# Nanobody replacements against a DUF4142 domain-containing protein

The target, a DUF4142 domain-containing protein from Bacteroidota: MKKMFIATSVVALLAVACDKDDENKVNNTDRDFVKLASISNNAEMMAGQLATTKATSPLVKAFGSHMVLEHNLAQSDLKTRGSEAGIAVSDTVDAEHKALMTYLNSLSGYSFDTAYMNSQVKDHQKTINFFQMEISGGQHQRIKSYANEYLPHIQQHFTRADSIRKAL

The starting nanobody, numbered sequentially along its chain: DVQLQESGGGLVQAGGSLRLSCAASGSLLSMIVVGWWRQAPGKEREFVARILLGGIIILADSVKGRFTISIDSAENTLALQMNRLKPEDTAVYYCFARFVKEYWGQGTQVTVSS

Backbone model:
Amino acid sequence: MKKMFIATSVVALLAVACDKDDENKVNNTDRDFVKLASISNNAEMMAGQLATTKATSPLVKAFGSHMVLEHNLAQSDLKTRGSEAGIAVSDTVDAEHKALMTYLNSLSGYSFDTAYMNSQVKDHQKTINFFQMEISGGQHQRIKSYANEYLPHIQQHFTRADSIRKAL
Amino acid sequence: DVQLQESGGGLVQAGGSLRLSCAASGSLLSMIVVGWWRQAPGKEREFVARILLGGIIILADSVKGRFTISIDSAENTLALQMNRLKPEDTAVYYCFARFVKEYWGQGTQVTVSS
Repeated sequence: MKKMFIATSVVALLAVACDKDDENKVNNTDRDFVKLASISNNAEMMAGQLATTKATSPLVKAFGSHMVLEHNLAQSDLKTRGSEAGIAVSDTVDAEHKALMTYLNSLSGYSFDTAYMNSQVKDHQKTINFFQMEISGGQHQRIKSYANEYLPHIQQHFTRADSIRKAL
Repeated sequence: DVQLQESGGGLVQAGGSLRLSCAASGSLLSMIVVGWWRQAPGKEREFVARILLGGIIILADSVKGRFTISIDSAENTLALQMNRLKPEDTAVYYCFARFVKEYWGQGTQVTVSS
């Protein structure tokens, strides 16, 4: 005599306390991130373009060219998502990066290469940090997904910049 | 963990000035955001002023032209200079800092009498 076991399926209701309207809301973390990311993208394109003409090392020139390309694409995408979120995105840099550009432009030879790569390591570490800030504390899903999608690329930029810097 | 401690609150007449200070146990210049929030009785906590990485200053519309925010890097303190105070500025003022995590001070009372 085979006894048939009736398996009662318990449907676990996931109590997700997620307000669907919250995914489209913008908080101050999102606004700060978009501003910082836009400044970073523009600063990296400006400094990268300078490196393509002023760097002595072929590795530093190639790194600069790569920064121009990738941060241009990242900036274009940021503008699209900023528009979706109602956050203005402007193509400006802050006073700190303007001062860096003045300094880099005053250098020549391998002094340029060293200063540029040092600045790249420092700037990409800062960028990793505020991308992580958006991932953990942002509210708008399209802005958070930008941070998640581009963070691996920023980390690759950091690792490559550090490797080039140490080889100089 | 960063510890934040506010000072400089008190009672002031309308039109007067106060300077709030926030001492931090970790470097304020290494933070992504540092700033001031306030909470009036029966109201939600609201943004007042903040400084982003790179020195970018953002002020709430209600305090523009009256409040100034700054970091004293030598003392590692965040300051809020509050001028032309109004009774509507009466609140507990909180220092905050953010790296990946948020850090909050315990708050300091500002009371503006008419």

Every structure here is a prediction, and every judgement about binding is computed from those structures rather than measured.

## L53R

By the model, L53R makes the nanobody much less likely to bind, and the starting design remains the incumbent. L53, in CDR2, lies against target K126, whereas the mutant has no reliable placement on the target. Leucine can rest on the hydrocarbon stem of a lysine; arginine probably brings an unwelcome second positive charge.

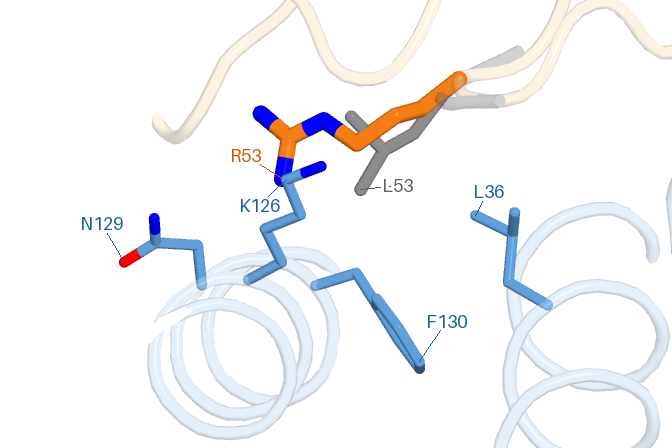
L53R beside target L36, K126, N129 and F130, with the old side chain in gray, the new one in orange and target residues in blue. Here and below, any dashes link polar atoms that lie close in one sampled model; only those that persist from model to model count as bonds in the text.

## V33Q

The V33Q mutant is also far less likely to bind in the prediction, and is dropped. V33, in CDR1, only grazes target D32 and M133, yet with glutamine the model cannot settle on a complex. Such light contacts explain little, though the longer, polar side chain may lack room.

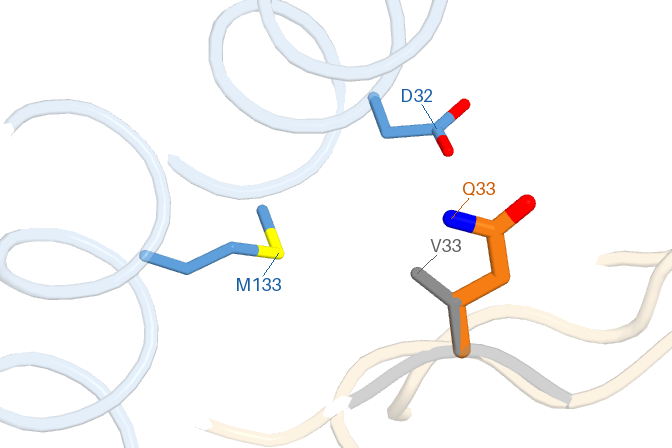
V33Q near target D32 and M133, with the mutant superimposed on the earlier design's pose.

## I32F

With I32F, the modelled likelihood of binding falls sharply. The CDR1 residue I32 nestles against target N129, F130 and M133. Phenylalanine might seem a natural partner for the latter two, but no dependable pose emerges, perhaps because its rigid ring is too large. The incumbent stands.

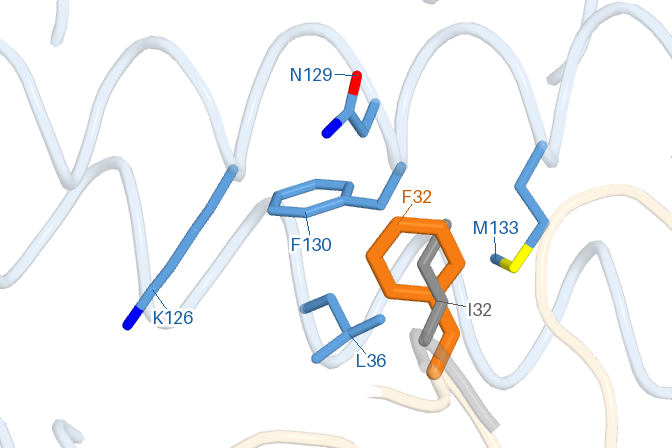
I32F among target L36, K126, N129, F130 and M133.

## I32T

The model rates I32T much less likely to bind, so it too is set aside. Threonine keeps isoleucine's branched shape but is shorter and carries a hydroxyl. The mutant cannot be placed with confidence, possibly because this side chain no longer reaches far enough toward target N129, F130 and M133.

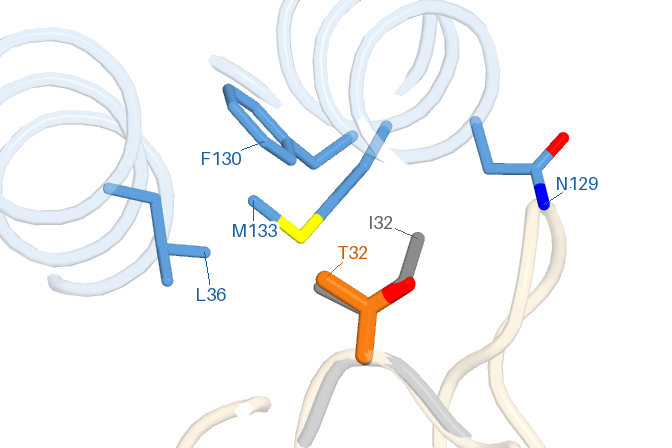
I32T beside target L36, N129, F130 and M133.

## I32N

I32N is more likely to bind, by the model, and becomes the incumbent. Asparagine retains isoleucine's contacts with target F130 and M133 while giving up the packing against N129. These contacts alone do not explain the gain. A compact, flat amide may suit a site where hydrophobic side chains meet polar groups.

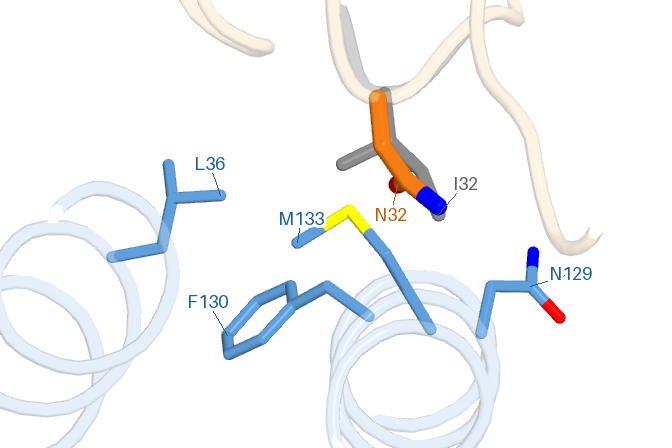
I32N beside target L36, N129, F130 and M133.

## R98Q

Adding R98Q raises the predicted chance of binding, and the replacement is carried forward. In CDR3 of the incumbent, R98 lies against target M133 but lacks the hydrogen bond to target T29 that it made in the starting design. Glutamine makes both contacts, which suggests that a shorter, neutral side chain is better placed to reach T29.

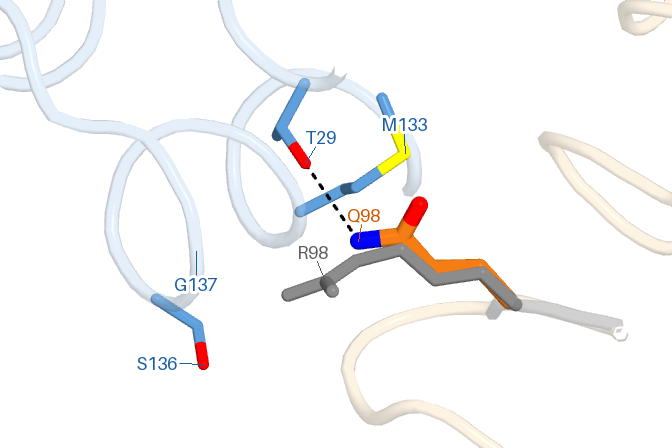
R98Q with target T29, M133, S136 and G137.

## R50T

Binding becomes far less likely in the model with R50T, and the incumbent stays I32N/R98Q. R50, in CDR2, rests against target N28 and D32 and forms a salt bridge with the aspartate. Threonine has neither the charge nor the reach for this, a plausible reason why the mutant finds no convincing pose.

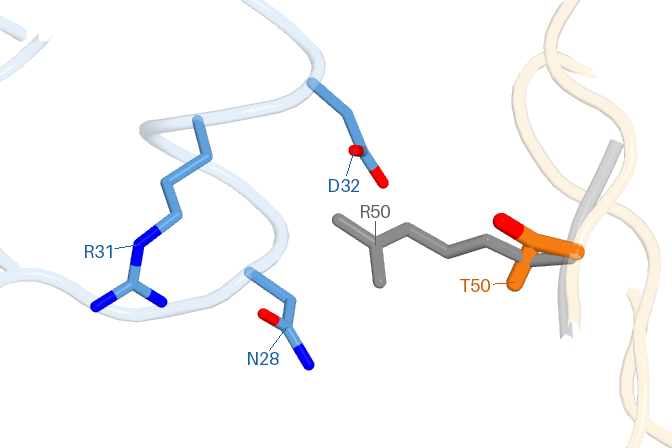
R50T near target N28, R31 and D32, with the mutant overlaid on the earlier design's pose.

## N32L

N32L is predicted to be much less likely to bind and is discarded. In the current incumbent, binder N32 hydrogen-bonds to the backbone of target N129 besides touching F130 and M133. Leucine packs against all three, but its side chain cannot form that bond. Binder V33 also loses contact with target D32, and binder V100 with target Q132, hinting that the wider fit shifts.

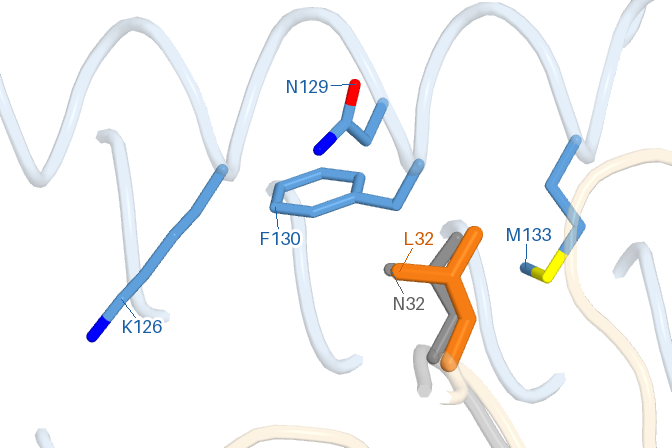
N32L among target K126, N129, F130 and M133.

## N32I/V100W

The double mutant N32I/V100W is less likely to bind, according to the model, and neither replacement is kept. Isoleucine trades asparagine's hydrogen bond for packing on target N129. In CDR3, tryptophan preserves valine's contact with target Q132 and adds hydrogen bonds to that residue and to the N129 backbone, while binder L53 loses a contact with target L36. New hydrogen bonds thus do not ensure a better design, although this mutant cannot show which replacement is responsible.

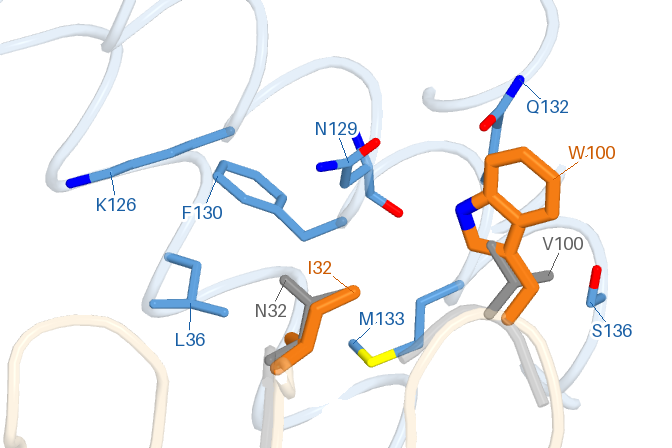
N32I/V100W with target L36, K126, N129, F130, Q132, M133 and S136.

## V100F

V100F lowers the computed likelihood of binding, so valine stays. Where V100 touches only target Q132, phenylalanine also lies against N129 and gains a backbone hydrogen bond with target S136. The added contacts do not account for the decline; an aromatic ring may simply sit poorly on this polar stretch of helix.

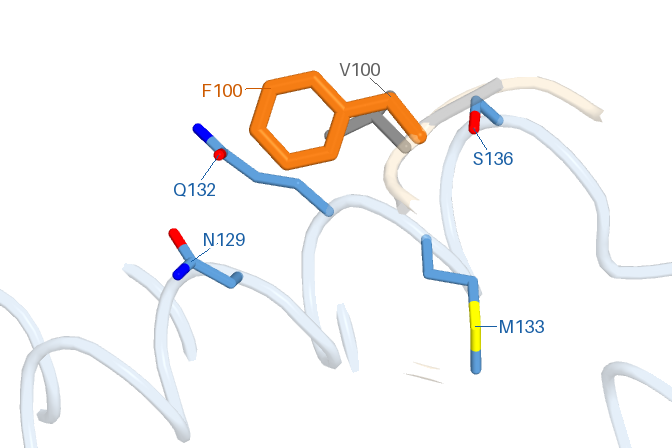
V100F beside target N129, Q132, M133 and S136.

## N32S

For N32S, the model finds binding far less likely, and the incumbent holds. Serine only brushes target L36, N129, F130 and M133, without asparagine's hydrogen bond or close packing. Binder V100 gains a contact with target N129, but binder V33 and L53 lose theirs with target D32 and L36, and the bond from binder Q98 to target T29 disappears. As with threonine, polarity seems insufficient when the side chain is short.

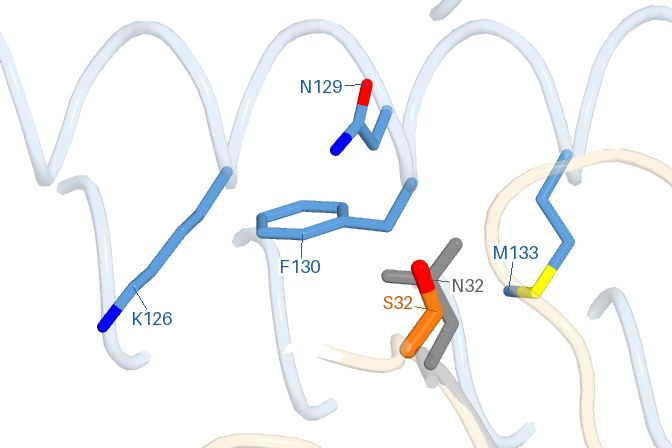
N32S near target K126, N129, F130 and M133.

## F99P/E102K

Together, the CDR3 replacements F99P/E102K make binding more likely in the model, and both pass into the incumbent. F99 lies against target N129, which proline scarcely reaches. E102 has no consistent contact, and lysine merely skims target T29 and G137. Direct contacts therefore offer no explanation. Proline may stiffen the loop, or the charge reversal may help at a distance, but neither replacement is tested alone.

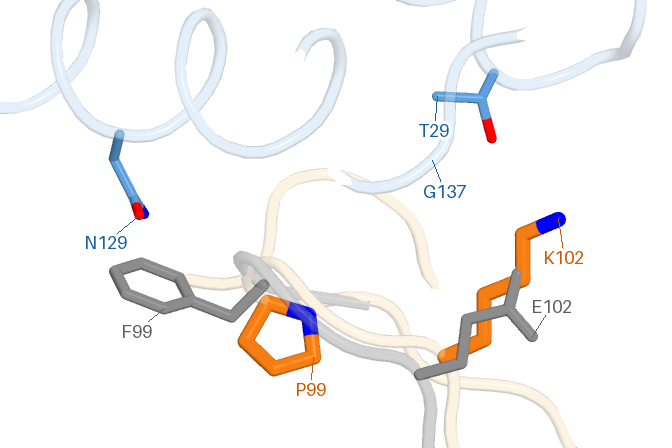
F99P/E102K with target T29, N129 and G137.

## L52A

L52A leaves the nanobody much less likely to bind, by the model, and is not retained. In the incumbent, this CDR2 leucine spans target D32, K35 and L36, whereas the alanine mutant has no trustworthy pose. A lone methyl group presumably cannot cover the target's leucine and the lysine stem beside it.

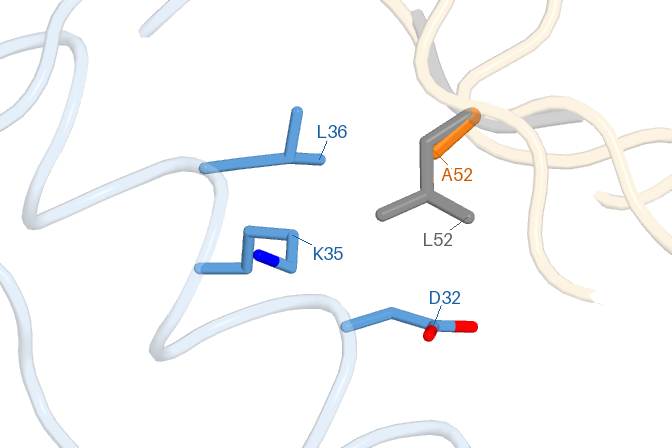
L52A near target D32, K35 and L36, with the mutant superimposed on the earlier design's pose.

## S30T

The model judges S30T about as likely to bind as the incumbent, which keeps its serine. Neither side chain makes a lasting contact with the target from this CDR1 position, so the extra methyl group appears to matter little.

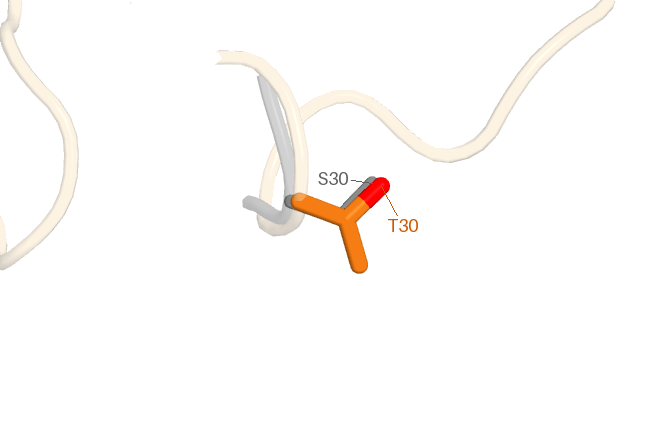
S30T, with no target residue close enough to be drawn.

## R50K

With R50K, predicted binding is far less likely, and arginine is kept. Lysine preserves the positive charge, yet no reliable complex replaces the one in which R50 touches target N28 and forms its salt bridge with target D32. Taken with R50T, this suggests a need for arginine's reach and its flat guanidinium group, which can offer a carboxylate two hydrogen bonds.

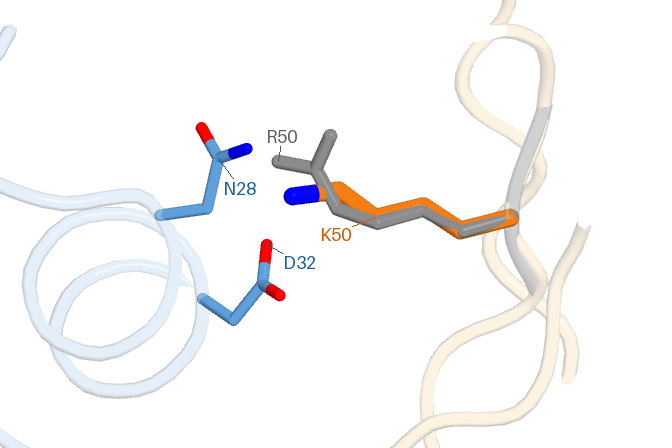
R50K near target N28 and D32, with the mutant overlaid on the earlier design's pose.

## N32I

Restoring isoleucine alone, N32I, makes binding less likely in the model, and the incumbent is unchanged. Both residues lie against target F130 and M133, and isoleucine adds N129, as does binder V100. However, binder V33 loses target D32, binder L52 loses target K35, and binder Q98 no longer bonds to target T29. Asparagine shows no hydrogen bond to N129 in this incumbent, so its advantage may lie partly in letting the other contacts form.

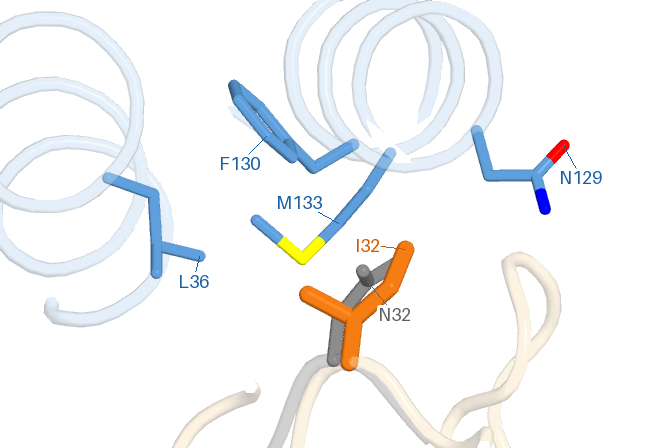
N32I beside target L36, N129, F130 and M133.

## The resulting design and what the target favors

The best design is I32N/R98Q/F99P/E102K, which the model places confidently and finds far more likely to bind than the starting nanobody.

Its sequence is: DVQLQESGGGLVQAGGSLRLSCAASGSLLSMNVVGWWRQAPGKEREFVARILLGGIIILADSVKGRFTISIDSAENTLALQMNRLKPEDTAVYYCFAQPVKKYWGQGTQVTVSS

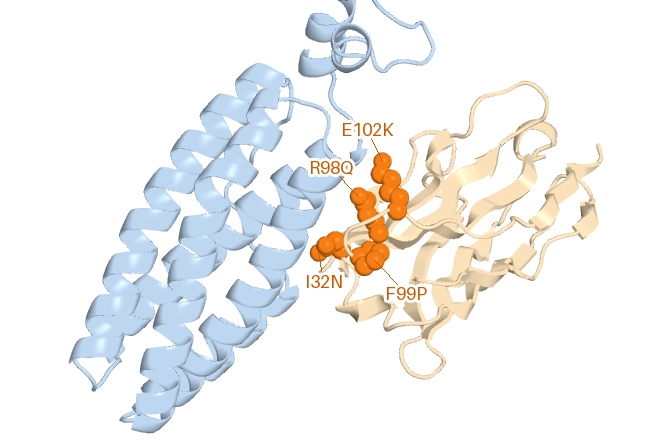
The whole final complex, with the target in pale blue, the binder in pale orange and side chains that differ from the start as orange spheres.

The predictions favor a binder that bridges two helical stretches of the target, N28 to I39 and K126 to G137. On the first, they favor arginine at binder position 50 to pair with target D32, and a substantial hydrophobic side chain, leucine, at 52 over target D32, K35 and L36. Binder V33 also meets target D32, while binder I56, never varied, covers target K35 and I39.

On the second, they favor asparagine at binder position 32 against target F130 and M133, leucine at 53 beside target K126, and a small valine at 100 against target Q132. Glutamine at 98 links the two stretches, bonding to target T29 while resting on M133. P99 and K102 are supported only as a pair.

The predictions argue against lysine or threonine at binder position 50, alanine at 52, arginine at 53, glutamine at 33 and phenylalanine at 100. At 32, both the hydrophobic and the small hydroxyl-bearing alternatives fall short of asparagine, suggesting that precise fit matters more here than added contact.